Engineer: The target is a GyrI-like small molecule binding domain-containing protein from Actinomycetes.

Target sequence: MEAGVEIFEGPAIVFSPERHCLGIRTITPFRGMFAVRDVLMDELYTWLGDRDIDFGHTFFRLHVIDMAGPMDVEVGVVTEKPFEGDTRVRAGVLPAGKYASLTYANHGRRANRTLVEWVRSNNLTFDSREETAGDYFACRYEAYLTDPRSERMKTRWRIELSIRLADEASADSPGRP

Starting minibinder: DDDDDDDEEDDDDEFIFRMLKILKKLIEIVEEIMKRNGDSEELRKILQNLKKKRNYYKQQYYGYI

Backbone model:
């Protein structure tokens, strides 16, 4: 176990179905992105409460990672069924597929390192691509298994980290017949 | 409200961020030169070395790439 991080489950491969979600997507510098997450989380909870929408886990999704420039991030909630959003809170999905996953508390940077190293050491490939504007992920998120509204100590949050893996056996492109 | 999603920040983290910003800009410049002046073996080698250095510093900040 890395010093200061507690891993409860994984690393492991997990197969997940498609999951409906509602989220707020924004651009933020890498530094300060967790403060942005917290603000968006509060905004999203207000929006959902005003509409009496029940939801599952809250998540923080990294669509584009550029530590030297803008991050493309999303704060969302999983929903049991699709909901129509608006221009700010948008309907979306967490795609079905194969994920590398672990569950942890405390020290998210070390948890992320553990999962990335595990994936590489097992000759697995993330469903991602490198571009000039950053690293684009098909689906990479942290889901808060502890309700953030009921636990003020973030070091006590149980967090699922999941990153979608590429389909190695398949040449799945949109143009494939 | 305790934000523990960041590990301890140190001088190495600040250096890594600066290096990534510099390398991003240098790569953009070399790519623009190649676009204007054509691809050459020297330019390809320079670009390859810059991307290798960038990837080294990305790996030094594990947890996101």
């Amino acid at each position: 176990m890395e010093a200061g991080v507690e891993i409860f489950e994984g690393p492991a491969i997990v197969f997940s179905p498609e999951r409906h979600c509602l989220g707020i997507r924004t651009i933020t510098p890498f530094r300060g992105m967790f403060a942005v997450r917290d603000v968006l989380m509060d905004e999203l909870y207000t929006w959902l409460g005003d509409r009496d929408i029940d939801f599952g886990h809250t998540f923080f999704r990294l669509h584009v990672i550029d530590m030297a420039g803008p991050m493309d991030v999303e704060v969302g909630v999983v929903t049991e069924k699709p909901f129509e959003g608006d221009t700010r809170v948008r309907a979306g999905v967490l795609p079905a597929g194969k994920y590398a996953s672990l569950t942890y508390a405390n020290h998210g940077r070390r948890a992320n390192r553990t999962l990335v190293e595990w994936v590489r050491s097992n000759n697995l490939t993330f469903d991602s691509r490198e571009e000039t504007a950053g690293d684009y992920f098909a689906c990479r998120y942290e889901a808060y298994l502890t309700d953030p509204r009921s636990e003020r100590m973030k070091t006590r949050w149980r967090i699922e980290l999941s990153i979608r893996l590429a389909d190695e056996a398949s040449a799945d492109s949109p143009g494939r017949p | 409200d305790d934000d523990d999603d960041d590990d301890e920040e140190d001088d190495d983290d600040e250096f890594i961020f600066r290096m990534l910003k510099i390398l991003k800009k240098l790569i953009e410049i070399v790519e623009e030169i190649m676009k204007r002046n054509g691809d050459s073996e020297e330019l390809r080698k320079i670009l390859q070395n810059l991307k290798k250095k960038r990837n080294y510093y990305k790996q030094q900040y594990y947890g996101y790439i």

Analyst: All structures and binding effects here are computed estimates, which only experiments could confirm.

Engineer: What happens with Asp3Arg + Glu9Phe on the binder?

Analyst: The pair scores above the start and becomes the incumbent. Loop residue Asp3 sits near the like-charged target Asp38, whereas Arg3 just grazes target Lys154 and Thr155. Phe9 trades a salt bridge with target Arg31 for packing against Phe30 and Arg31, and binder Asp4 gains a salt bridge to Lys154. Less repulsion and more nonpolar contact could both help.

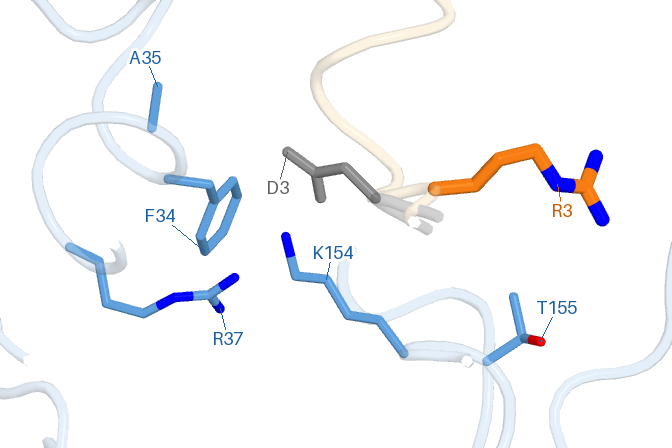
Asp3Arg near target Phe34, Lys154 and Thr155, with the old side chain gray, the new one orange and target residues blue. The close-ups each come from a single predicted structure, whose polar contacts are dashed; only those that persist from model to model count as bonds in the text.

Engineer: And Asp1Asn + Asn55Arg on top of that?

Analyst: This is predicted to bind far better, so both swaps carry forward. Position 1 goes from brushing target Arg152 to no lasting contact. On helix 2, Asn55 hardly reaches target Glu130, but the longer, positive Arg55 forms a salt bridge with it. Binder Arg54 switches from Glu130 to target Asp66 and the backbone of Glu131 and Thr132. The rearrangement plausibly suits this acidic patch, though neither swap is isolated.

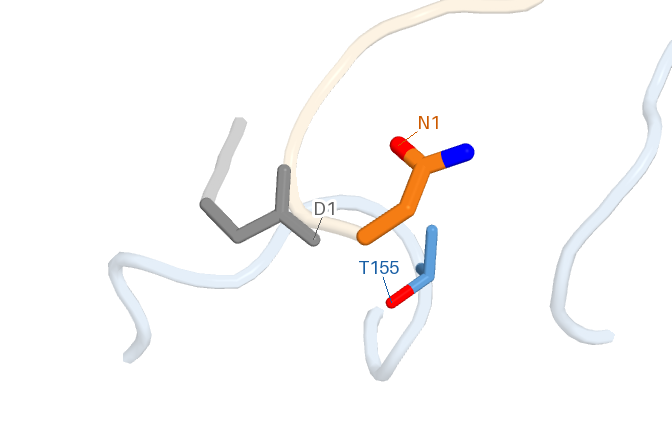
Asp1Asn near target Thr155, with the old binder laid onto the new pose.

Engineer: What about Asp13Glu + Tyr62Gly?

Analyst: It scores about level, and the incumbent stays. Glu13, on helix 1, keeps the salt bridge to target Arg109. Glycine gives up the loop tyrosine's packing on target Arg113 and Glu117 and its hydrogen bond to Glu117, so those contacts look dispensable.

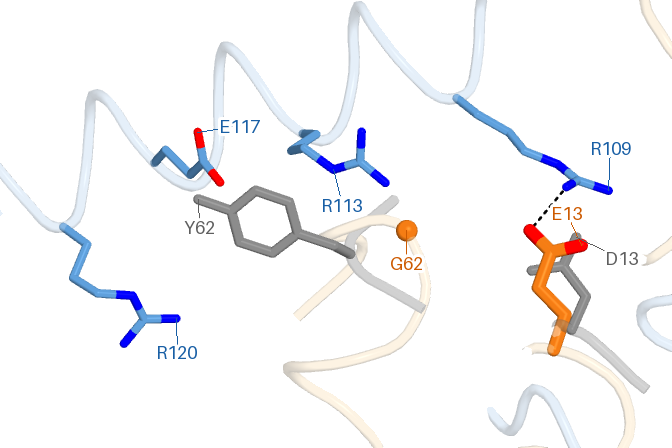
Tyr62Gly and Asp13Glu with target Arg109, Arg113, Glu117 and Arg120.

Engineer: How does Glu28Ile + Tyr61Phe do?

Analyst: There is no clear change, so the incumbent holds. Ile28 packs against target Thr132, which the glutamate only skims. Phe61 retains the tyrosine's packing on target Phe30, Met67 and Arg109, though not its backbone hydrogen bond to Arg109. The hydroxyl seems unnecessary.

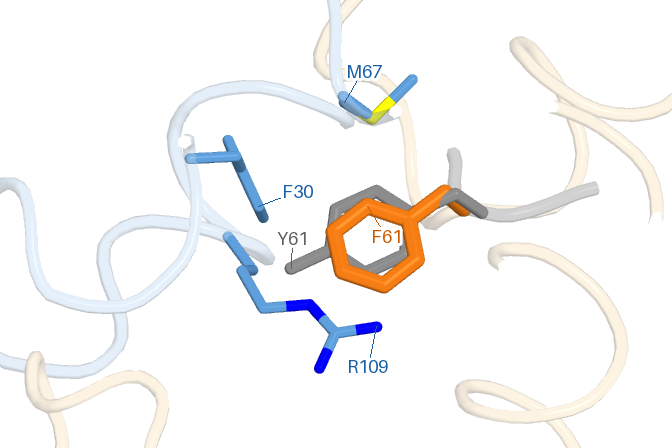
Tyr61Phe among target Phe30, Met67 and Arg109.

Engineer: Next is Arg54Asn + Lys58Ser.

Analyst: That scores far below the incumbent, and the binder cannot be placed reliably. In the incumbent, Arg54 pairs with target Asp66, while Lys58 lies against target Met67 and bridges to Glu130 and Asp135. Short, neutral side chains presumably cannot replace that reach and charge.

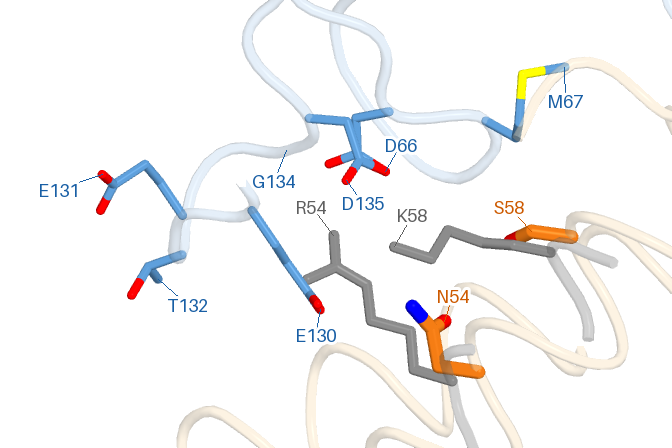
Arg54Asn and Lys58Ser with target Asp66, Met67, Glu130 and Asp135.

Engineer: And Lys24Arg + Ile27Lys, on helix 1?

Analyst: Predicted binding is far worse. Arg24 keeps the salt bridge to target Asp66, but Lys27 replaces packing on target Thr132 with a hydrogen bond to its backbone. Binder Glu31 loses Thr132, and binder Arg54 leaves Asp66 for Glu130 and Asp135. The added bulk or charge may unsettle this network.

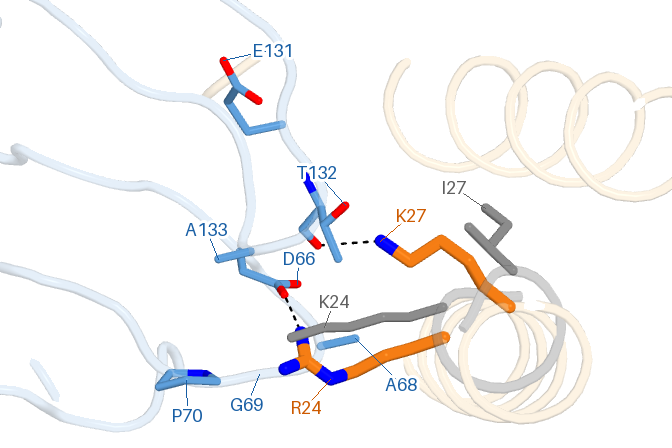
Lys24Arg and Ile27Lys near target Asp66, Gly69 and Thr132.

Engineer: What does Phe9Met + Phe17Ile give?

Analyst: It scores below the incumbent. Met9 still packs on target Phe30 but loses Arg31. On helix 1, Ile17 keeps Phe30 and adds target Met67, while binder Lys58 loses Met67. Flat aromatic rings may fit this surface better than aliphatic chains.

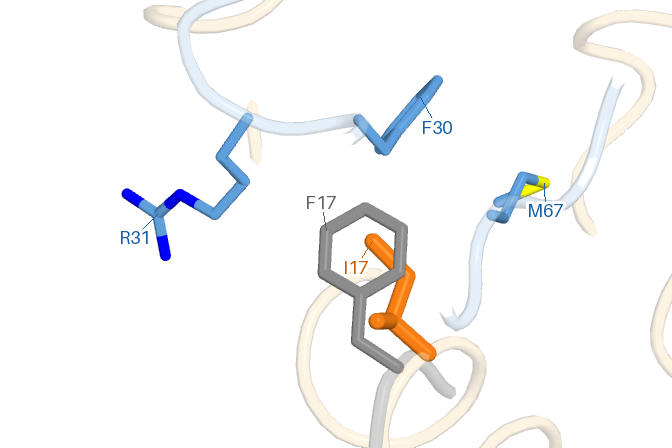
Phe17Ile beside target Phe30, Arg31 and Met67.

Engineer: And Phe9Leu + Phe17Val at the same positions?

Analyst: This version is predicted to bind far worse than the incumbent. Leu9 holds only target Arg31, and the small Val17 just brushes Met67, so neither packs on Phe30 as the phenylalanines do. Uncovering that ring may explain the steeper drop.

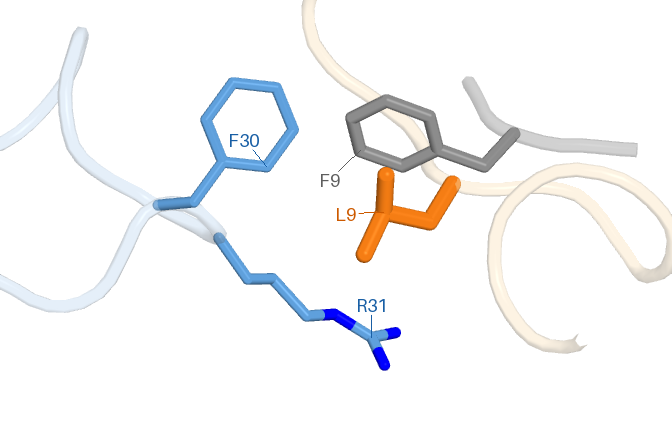
Phe9Leu next to target Phe30 and Arg31.

Engineer: How about Leu20Lys + Arg55Lys?

Analyst: The variant scores far below the incumbent, with no dependable pose. Lys20 puts a charge where leucine packs on the nonpolar target Met67. Lys55 stays positive but lacks the broad, forked tip of the arginine that pairs with target Glu130. Either could be costly.

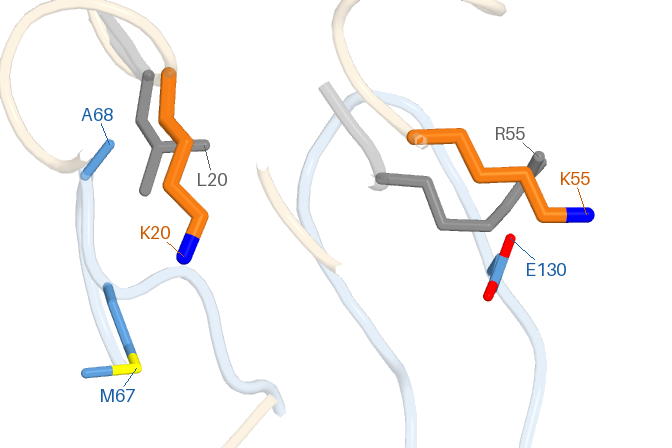
Leu20Lys and Arg55Lys with target Met67, Ala68 and Glu130.

Engineer: What comes of Phe17Tyr + Lys58Asp?

Analyst: It is predicted to bind far worse, and its placement is uncertain. Tyr17 adds a hydroxyl to a ring that packs on target Phe30. Asp58 reverses the charge facing target Glu130 and Asp135, so repulsion is plausible, but the tyrosine's share is unknown.

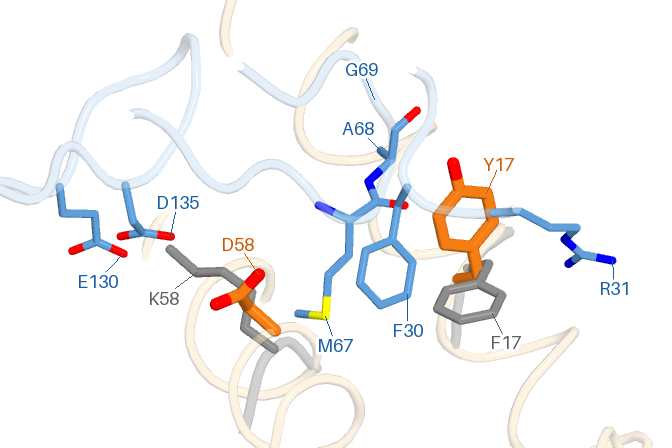
Phe17Tyr and Lys58Asp near target Phe30, Glu130 and Asp135, with the variant laid onto the earlier design's pose.

Engineer: And Lys24Ala + Gln59Met?

Analyst: The pair scores far below the incumbent and yields no trustworthy pose. Alanine cannot make Lys24's salt bridge to target Asp66, whereas Gln59, on helix 2, has only a glancing contact with target Arg120 to lose. That hints at the lysine, without separating the swaps.

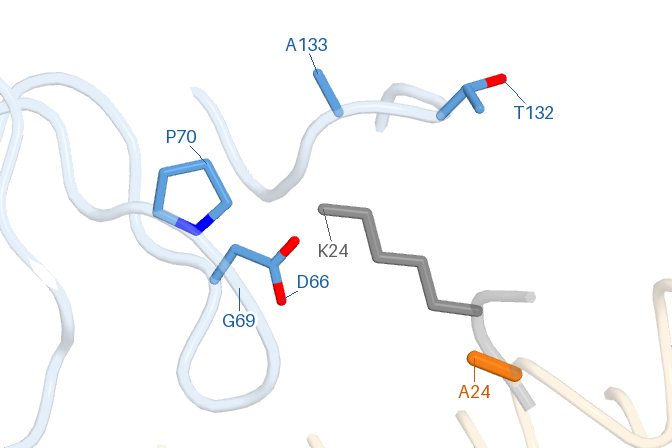
Lys24Ala near target Asp66, Gly69 and Thr132.

Engineer: What about Asp6Tyr + Tyr62Asn, both in loops?

Analyst: They are predicted to bind better and make the new incumbent. Asp6 packs only on target Phe34. Tyr6 extends that packing to Gly108 and Arg109, and hydrogen bonds to their backbone and to Asn112. Asn62 keeps target Arg113 but lets go of Glu117. A ring with a polar tip seems suited to the mixed surface by position 6, though the gain belongs to the pair.

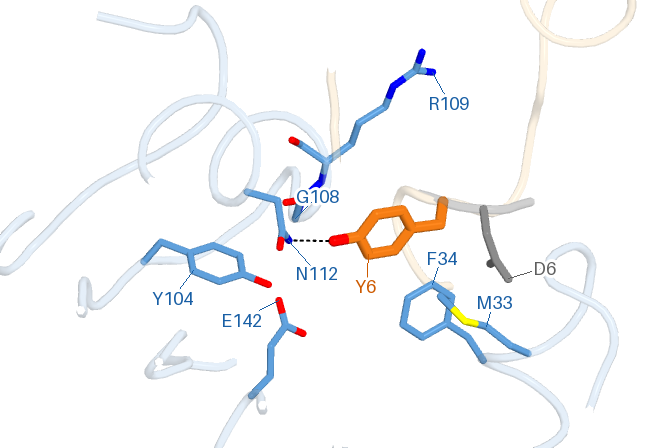
Asp6Tyr among target Phe34, Gly108, Arg109 and Asn112.

Engineer: How does Asp13Glu + Tyr64Phe compare?

Analyst: It scores below the new incumbent. Glu13 again keeps target Arg109. In the end loop, Phe64 loses the tyrosine's packing on target Asn112 and Arg140 and picks up Met33, Met67 and Met71, while retaining the backbone hydrogen bond to Arg140. Binder Tyr61 also loses target Phe30. The hydroxyl may help orient the ring toward polar neighbors.

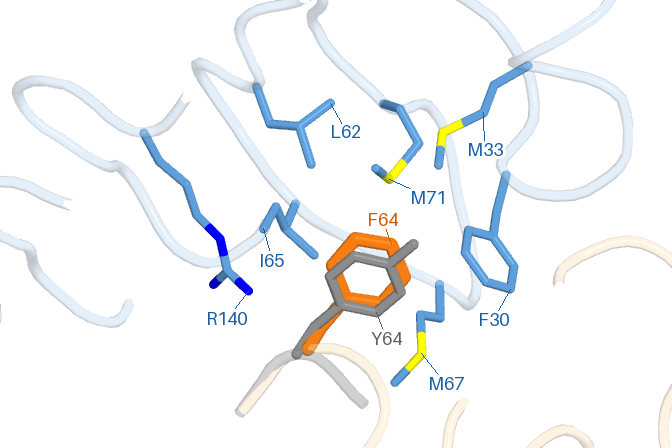
Tyr64Phe among target Phe30, Met33, Met67, Met71 and Arg140.

Engineer: And Asp2Glu + Gln59Arg?

Analyst: The prediction is essentially unchanged, and the incumbent remains. The longer Glu2 turns a faint contact with target Lys154 into a salt bridge, but Arg59 brings a like charge near target Arg120. The effects may cancel, or both may be small.

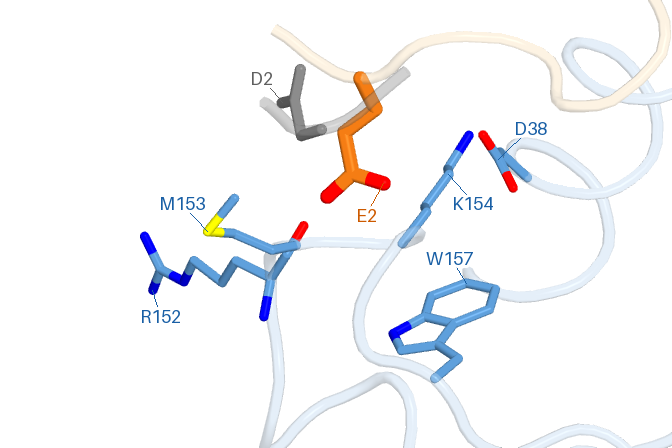
Asp2Glu near target Arg152, Met153 and Lys154.

Engineer: What does Lys52Glu + Gln60Ala do?

Analyst: It scores on a par with the incumbent, which stays. Neither helix 2 position makes lasting contact with the target before or after, which probably explains the tolerance.

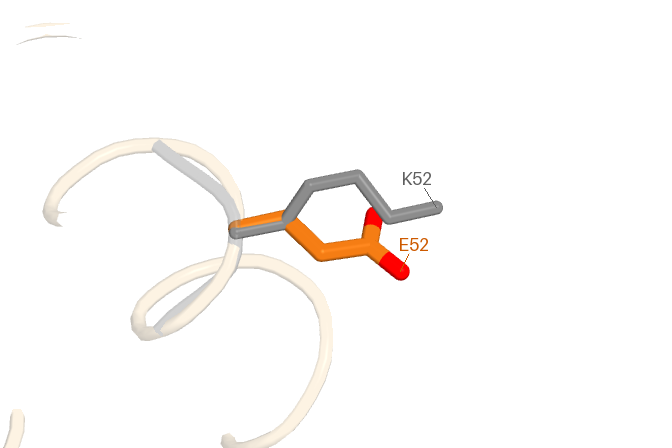
Lys52Glu, with no target residue close enough to draw.

Engineer: Which design comes out best overall?

Analyst: The one carrying Asp1Asn + Asp3Arg + Asp6Tyr + Glu9Phe + Asn55Arg + Tyr62Asn. It is predicted to bind far better than the start, with a confidently modelled interface.

Its sequence: NDRDDYDEFDDDDEFIFRMLKILKKLIEIVEEIMKRNGDSEELRKILQNLKKKRRYYKQQYNGYI

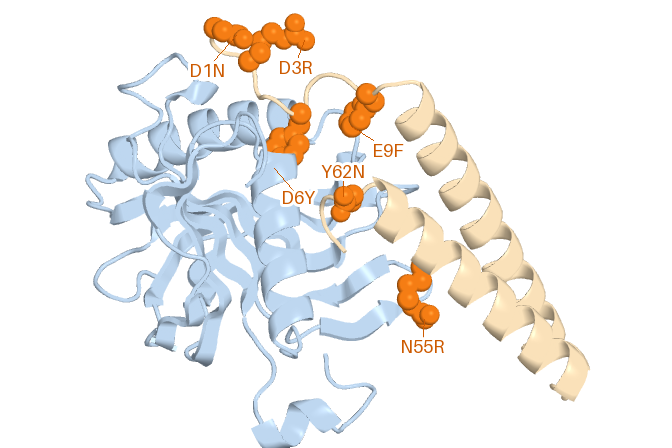
The final complex, with the target pale blue, the binder pale orange and side chains that differ from the start as orange spheres.

Engineer: So what does this target want from a binder?

Analyst: The predictions favor covering target Phe30 and Met67 with nonpolar groups: phenylalanines at binder positions 9 and 17, leucine at 20 and an aromatic ring at 61. Tyrosine suits 6 and 64, where nonpolar and polar target residues meet. Long, positive side chains at binder Lys24, Arg54, Arg55 and Lys58 face target Asp66, Glu130 and Asp135. Binder Asp13 and Glu14 pair with target Arg109 and Arg31, and binder Ile27 and Glu31 rest on Thr132.

Since the swaps come in pairs, single-position preferences are inferences. The predictions argue against shrinking the aromatics at 9 and 17, removing or reversing the positive charges, putting lysine at 20 or 27, and dropping the hydroxyl at 64. Positions 52, 60 and 62 look freer to vary.